User: The target is a DUF3168 domain-containing protein.

Target sequence: MPDPSVALQEAIFARLQAEVSCPVYDGAPMNADMPYVSIDREVSVNDSPISGRKREQRLLYLSVWSDAGGQAEVKRLNGEVIAALDERPLALEVGRAVSVRVIQSDAQRDADGITYQGSITVRVITTH

Starting minibinder sequence: SLLEKLFAFGQSDDPVDLRFAYRIVKHFSREFGDPELEELVRQLAPAFDAGSRGDPGFAAEAQRVFRQAEALIARLLVERARQ

In silico complex, binder last:
């Protein structure tokens, strides 16, 4: 069975694009106007039994970027991302997302003193 | 202050620092709506909109424009304080 990584990326992108109130990028331009959400990277770990379908735990790292002069916008958009993904079914073109959970979120002010970055980690368990 | 941060980041050779300086100039450009400051953003945009280039001359040109932006922003801040 083909690996579901691309299908997962596309499903996450489509869900976020439909439900978050700002632009969503897979690889944002360096000069993208804020606010926006970026899908940054995926780390996967094979957790398959010796026989049967392949099972992998995947960590997806998402960022929310805001320059609205305070934490309210980045926190609101973090909440929208969480609501779009956490414990909700996600149909994949390849493979199956058995579990989708947001396991960490935070917001920090960037060194420039004006930008806030929300960091969201999503754990997805896939089979294929 | 943001102006002090612009000075520090805008004189760096580090592409990450220069990007911070660009964000600060864009912030002030949006805040003031000043045509001259908007022109300086347009001069910087090719280097930052297309991604940070590795060219050695990029940093020197950006640093020069950041100094112009610093002087202009300082003037605009003084003018606003008198309103």
């Amino acid at each position: 069975m083909p690996d579901p990584s691309v299908a997962l990326q596309e499903a996450i992108f489509a869900r976020l694009q439909a439900e978050v109130s700002c632009p969503v990028y897979d690889g944002a331009p360096m000069n993208a106007d804020m606010p926006y959400v970026s899908i940054d990277r995926e780390v996967s770990v094979n957790d398959s039994p010796i026989s049967g379908r392949k099972r992998e735990q995947r960590l997806l790292y998402l960022s929310v970027w805001s320059d609205a002069g305070g934490q309210a916008e980045v926190k609101r958009l973090n909440g929208e991302v969480i609501a779009a993904l956490d414990e909700r079914p996600l149909a994949l073109e390849v493979g199956r997302a058995v579990s989708v959970r947001v396991i960490q979120s935070d917001a920090q002010r960037d060194a420039d003193g004006i930008t806030y970055q929300g960091s969201i980690t999503v754990r997805v368990i896939t089979t294929h | 202050s943001l102006l002090e941060k612009l000075f520090a980041f805008g004189q760096s050779d580090d592409p990450v620092d220069l990007r911070f300086a660009y964000r600060i100039v864009k912030h002030f450009s949006r805040e003031f709506g000043d045509p001259e400051l908007e022109e300086l953003v347009r001069q910087l945009a090719p280097a930052f909109d297309a991604g940070s280039r590795g060219d050695p001359g990029f940093a020197a040109e950006a640093q020069r424009v950041f100094r112009q932006a610093e002087a202009l922003i300082a003037r605009l801040l003084v003018e606003r304080a008198r309103q």

All structures and binding effects discussed here are inferred by computation, not measured.

What does Arg19Gln, in the binder's helix 2, do?

Advisor: The variant ranks far higher and becomes the incumbent. The start has no reliable binding pose, whereas Gln19 lies against target Met30 and hydrogen-bonds to its backbone. A shorter, neutral amide probably suits this hydrophobic loop residue better than a long, charged arginine.

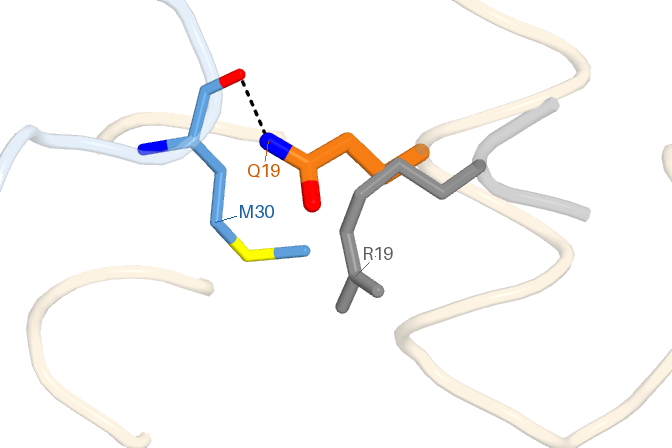
Arg19Gln beside target Met30, with the old side chain gray, the new one orange and the target blue. Here and below, any dashes link polar atoms that lie close in one sampled model; some don't hold up in repeat predictions, and the text doesn't count them.

User: What about His27Phe in helix 2 with Asp49Ser in helix 3?

Advisor: This comes out far behind in the prediction. His27 rests on target Ile114 and Asp49 hydrogen-bonds to target Asn31, but with both replaced the binder cannot be placed reliably. Either mutation could be responsible.

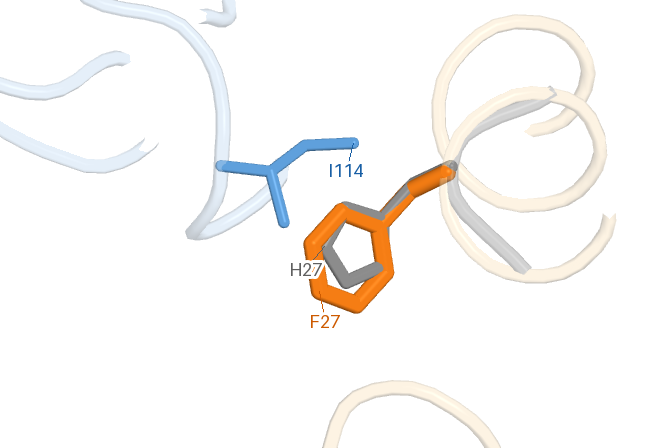
His27Phe near target Ile114, with the variant laid onto the earlier design's pose.

User: And Lys5Arg in helix 1 with Arg23Lys in helix 2?

Advisor: It ranks far lower, with no dependable pose. In the incumbent, Lys5 hydrogen-bonds to the backbone of target Ala111, while Arg23 touches target Met34 and Thr115 and forms salt bridges with Asp110 and Asp112. Both mutations preserve charge, so shape or hydrogen-bond geometry apparently matters too.

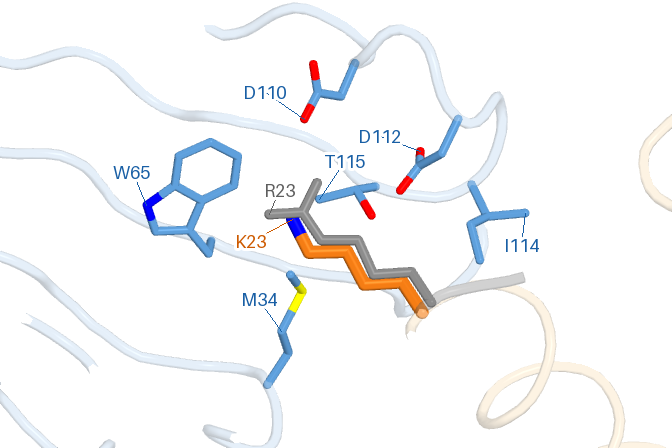
Arg23Lys among target Met34, Trp65, Asp110, Asp112, Ile114 and Thr115.

User: How do Phe20Arg in helix 2 and Phe48Ile in helix 3 fare?

Advisor: The modelled interface improves, and both are carried forward. Phe20 lies against target Asp110, Ala111 and Asp112; Arg20 keeps the Asp112 contact and forms a salt bridge with Asp110, which binder Arg23 relinquishes. Ile48, like Phe48, touches target Met30. A positive charge plausibly suits the acidic loop better than an aromatic ring, though the mutations' effects are not separated.

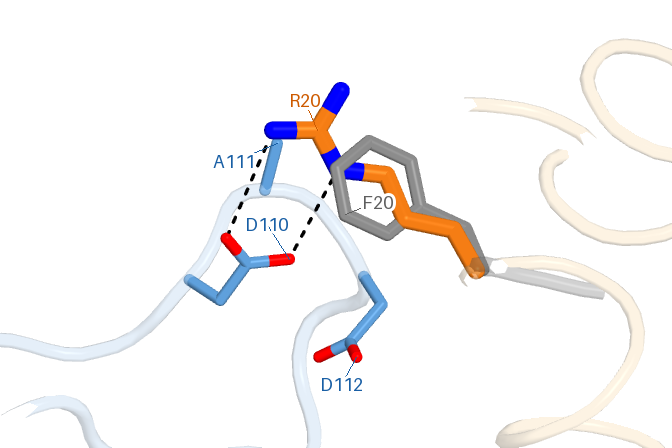
Phe20Arg beside target Asp110, Ala111 and Asp112.

User: What does Lys5His do?

Advisor: It underperforms in silico. Lys5 now only grazes target Ala111, Asp112 and Gly113, while His5 hydrogen-bonds to the Asp112 backbone. That apparent gain leaves the decline unexplained.

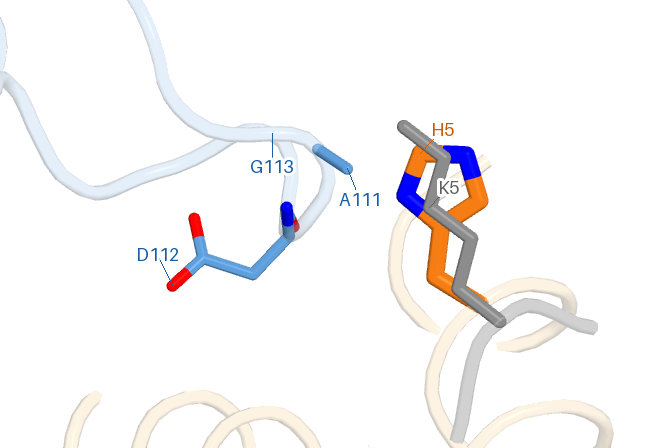
Lys5His near target Ala111, Asp112 and Gly113.

User: What about Arg23Met with Ile48Val?

Advisor: The modelled interface deteriorates sharply. Met23 still touches target Met34 and reaches Asp67, but lacks arginine's contact with Trp65 and salt bridge with Asp112. The smaller Val48 scarcely reaches target Met30. Lost charge pairing and looser packing may both contribute.

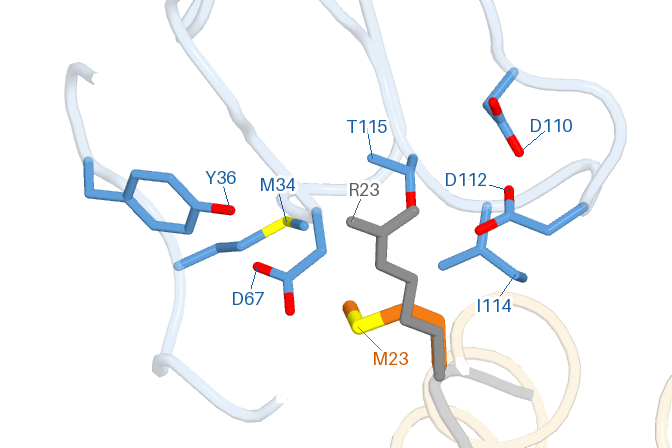
Arg23Met among target residues including Met34, Asp67, Asp110 and Asp112.

User: And Ser52Thr, in helix 3?

Advisor: It ranks about level, so the incumbent stays. Both side chains sit against target Met30, and the extra methyl group seems merely tolerated.

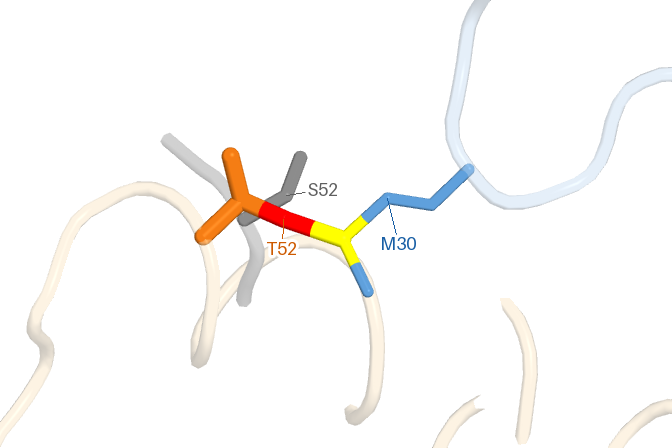
Ser52Thr beside target Met30.

User: What happens with Ile24Arg and Arg30Glu, both in helix 2?

Advisor: The variant falls far behind in the prediction and has no trustworthy pose. The incumbent's Ile24 leans on target Asp112, and its Arg30 forms a salt bridge with target Asp67. Glutamate could repel that aspartate, and arginine at 24 might crowd the loop.

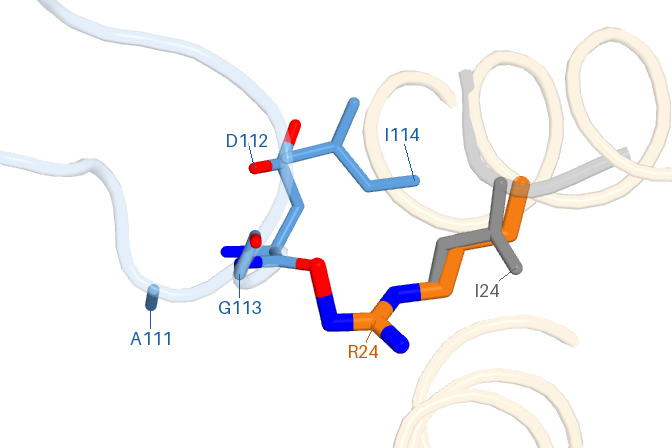
Ile24Arg near target Ala111, Asp112, Gly113 and Ile114.

User: How about Ala8Lys in helix 1 with Gln43Glu in helix 3?

Advisor: The ranking is essentially unchanged, and neither is kept. Neither position contacts the target consistently, before or after, which may be why the new charges matter little.

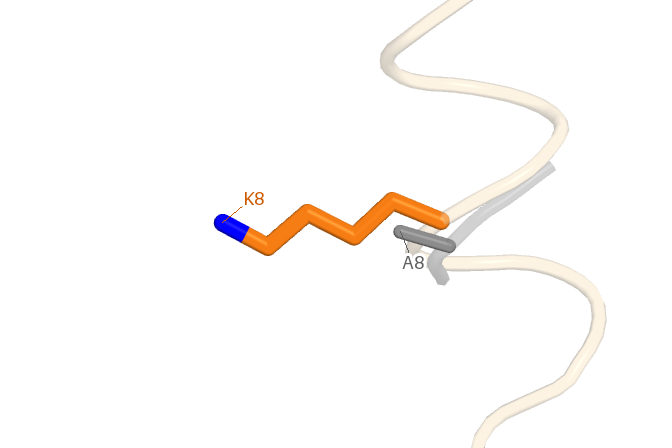
Ala8Lys, with no target residue close enough to draw.

User: And Pro15Ile in helix 2 with Ala45Arg in helix 3?

Advisor: This ranks lower. Ile15 loses proline's faint contact with target Met30, and Arg45 touches target Asn31 without alanine's backbone hydrogen bond. Elsewhere, binder Gln19 loses its hydrogen bond to target Met30, and binder Lys26 its salt bridge to target Asp33, suggesting a disturbed fit along that loop.

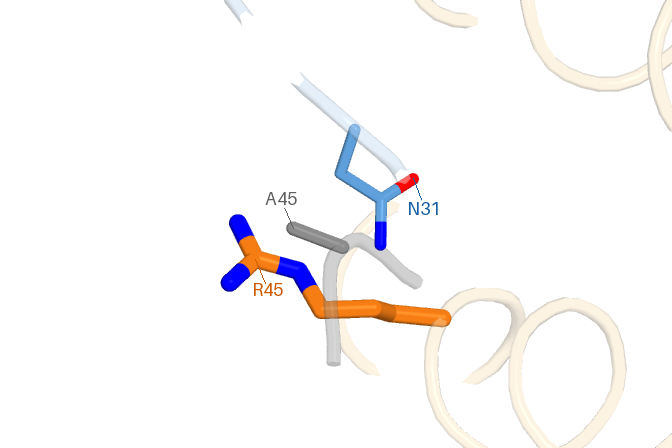
Ala45Arg beside target Asn31.

User: What does Ile48Phe with Ser52Gln do?

Advisor: It roughly ties with the incumbent, which stays. Phe48 touches target Met30 as isoleucine does, while Gln52 trades serine's packing on Met30 for a hydrogen bond to its backbone and contact with target Pro29. Binder Ala45 loses its hydrogen bond to target Asn31, perhaps offsetting the gains.

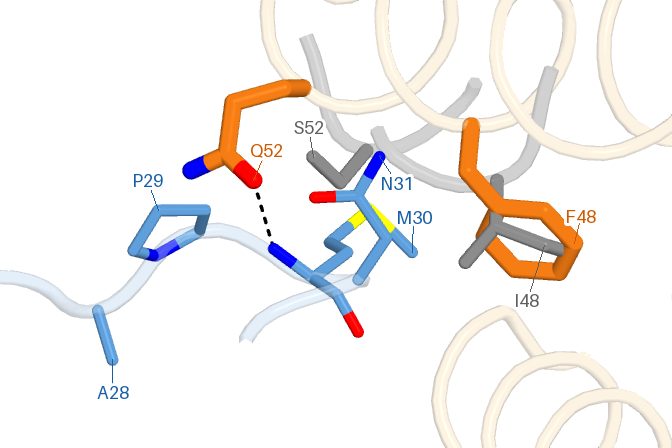
Ser52Gln and Ile48Phe near target Ala28, Pro29, Met30 and Asn31.

User: What if Ser52Gln is paired with Arg20Lys?

Advisor: That pair comes out behind in the prediction. Lys20 retains arginine's salt bridge with target Asp110 and contact with Asp112. Gln52 adds hydrogen bonds to the backbone of target Ala28 and Met30, so the contacts offer no clear explanation.

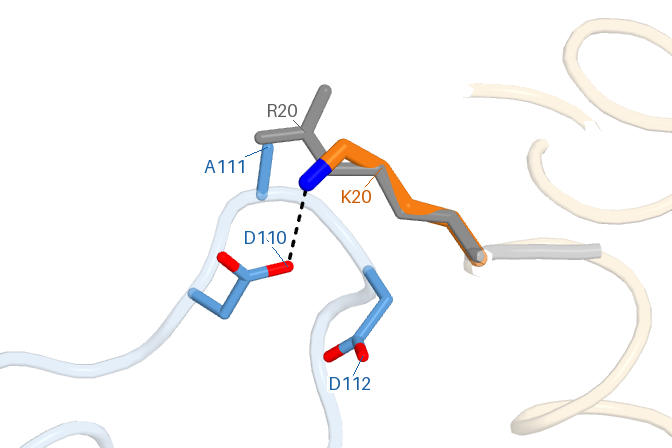
Arg20Lys beside target Asp110, Ala111 and Asp112.

User: How do Phe9Leu in helix 1 and Tyr22Phe in helix 2 fare?

Advisor: They underperform by a wide margin in silico. Phe9 rests on target Ala111, which Leu9 only brushes. Tyr22 touches target Asn31, whereas Phe22, lacking the hydroxyl, has no lasting contact. Binder Lys26 also loses its salt bridge with target Asp33. The hold on both loops probably loosens.

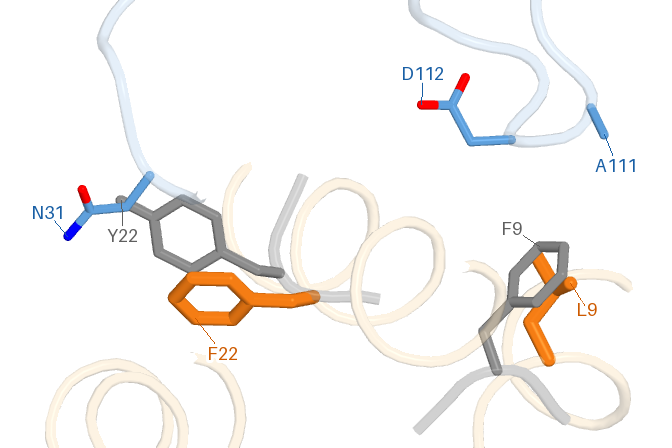
Phe9Leu and Tyr22Phe with target Asn31, Ala111 and Asp112.

User: What about Ile24Phe with Arg30Lys?

Advisor: It ranks far lower. The incumbent sets Ile24 against target Asp112 and Arg30 against target Asp67, but the variant's placement is uncertain. The ring may be too bulky, or lysine may reach the aspartate less well. Keeping the positive charge is not enough in this pair.

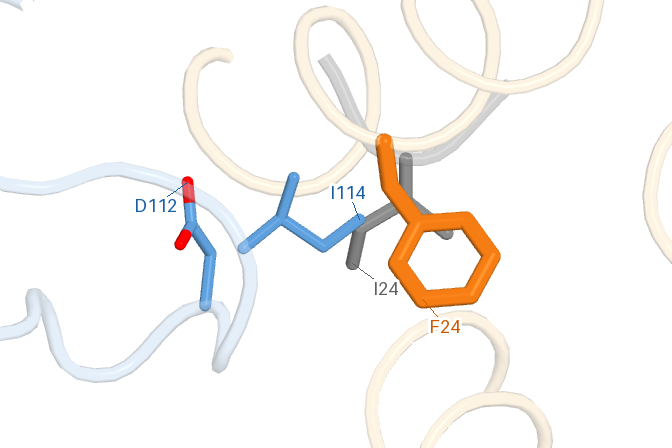
Ile24Phe near target Asp112 and Ile114.

User: And Arg20Lys by itself?

Advisor: The modelled interface deteriorates. Both residues pair with target Asp110 and touch Asp112, so those contacts do not explain it. The preference for arginine is now isolated, and might reflect its broad guanidinium group engaging a carboxylate better than lysine's amine.

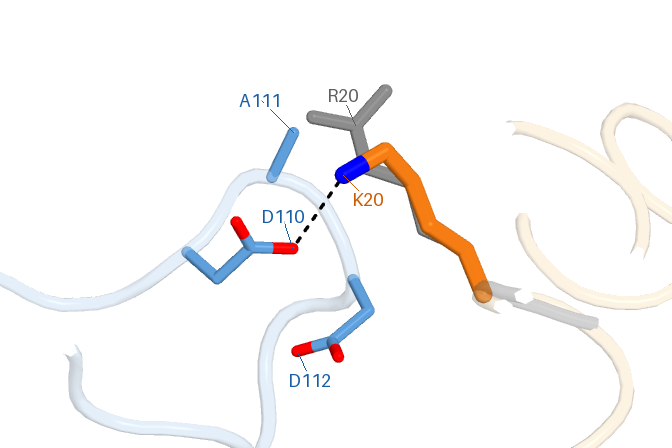
Arg20Lys with target Asp110, Ala111 and Asp112.

User: What does Phe7Ile in helix 1 with Tyr22Asn do?

Advisor: It comes out ahead in the prediction and becomes the incumbent. Asn22 hydrogen-bonds to target Asn31, where tyrosine only packs. Binder Arg23 regains its salt bridge with target Asp110 and binder Ser52 bonds to the target Met30 backbone, though binder Ala45 loses its bond to Asn31. Position 7 has no consistent target contact either way, so the amide pairing is the likelier cause, but it is not isolated.

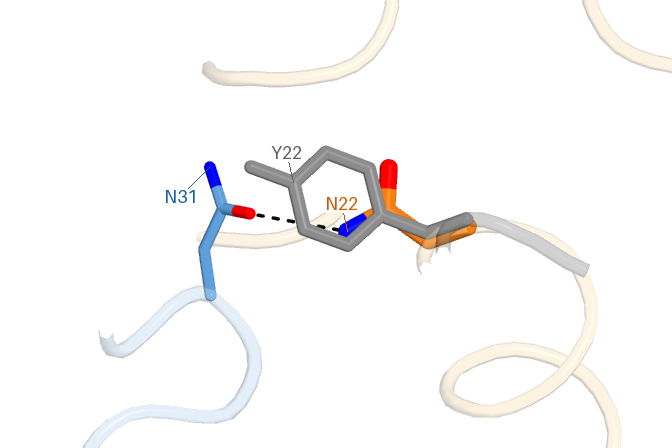
Tyr22Asn beside target Asn31.

User: How about Ala45Gly?

Advisor: The ranking hardly moves, and alanine stays. Both residues only skim target Asn31, so the methyl group seems to contribute little here.

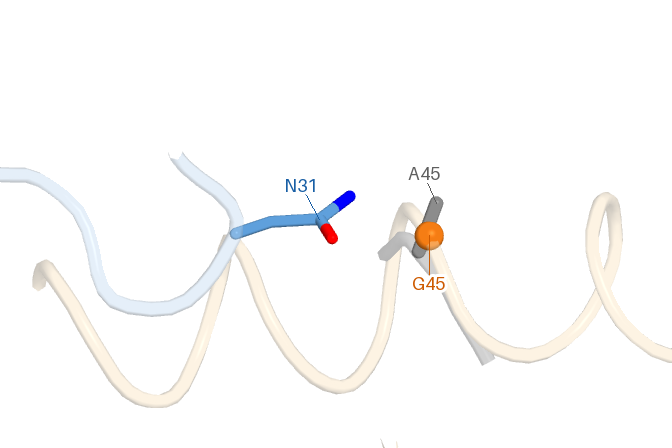
Ala45Gly near target Asn31.

User: And Asn22Gln with Gly51Ala, the latter in helix 3?

Advisor: This variant underperforms in silico. Gln22 loses the hydrogen bond to target Asn31 and just grazes Met30, while Ala51 loses glycine's slight contact with Met30. Binder Ser52's hydrogen bond to the Met30 backbone also disappears. The longer amide may overshoot its partner, or the added methyl may shift helix 3.

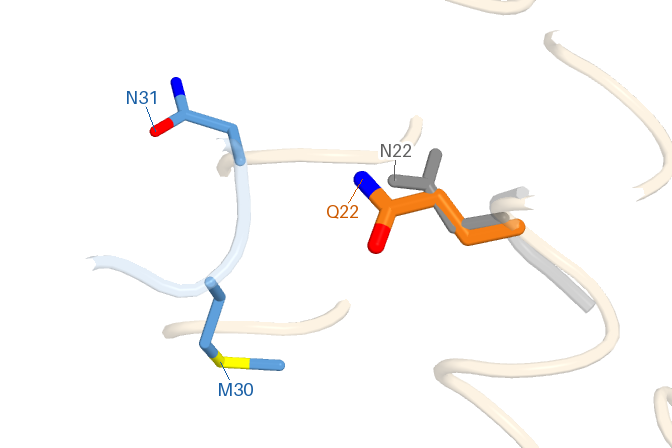
Asn22Gln near target Met30 and Asn31.

User: Which design is best overall, and what does this target want from a binder?

Advisor: The best carries Phe7Ile, Arg19Gln, Phe20Arg, Tyr22Asn and Phe48Ile. It ranks far higher than the start, and its interface is predicted with confidence.

Its sequence: SLLEKLIAFGQSDDPVDLQRANRIVKHFSREFGDPELEELVRQLAPAIDAGSRGDPGFAAEAQRVFRQAEALIARLLVERARQ

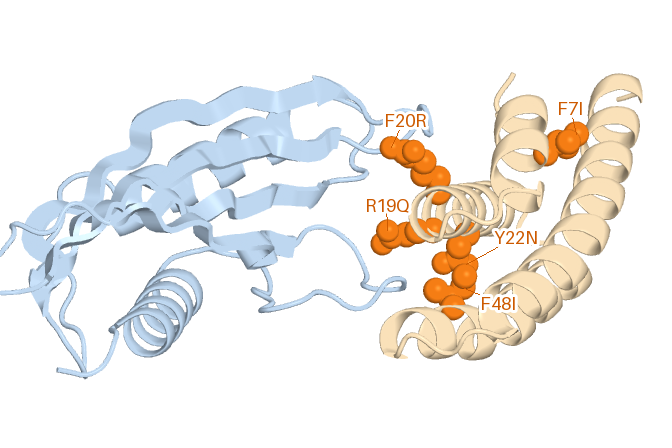
The final complex, with the target pale blue, the binder pale orange and side chains that differ from the start as orange spheres.

The predictions favor an interface carried by helix 2, with arginines facing the target's acidic loops: binder Arg20 and Arg23 at target Asp110 and Asp112, and binder Arg30 at target Asp67. At target Met30 and Asn31 they favor neutral amides, binder Gln19 and probably Asn22, with Lys26 reaching target Asn31 and Asp33.

Packing surrounds these polar contacts. Binder Ile48 and, from helix 4, Phe58 cover target Met30. Binder Phe9 meets target Ala111, binder Ile24 meets target Asp112, and binder Leu2 and His27 meet target Ile114.

The predictions disfavor arginine at binder position 19, lysine at 20 and histidine at 5. Every variant altering 9, 23, 24, 27 or 30 ranks far lower, although each carries two mutations. Positions 8 and 43 appear tolerant, as do small changes at 45 and 52. Neither a conserved charge nor an added hydrogen bond guarantees better predicted binding.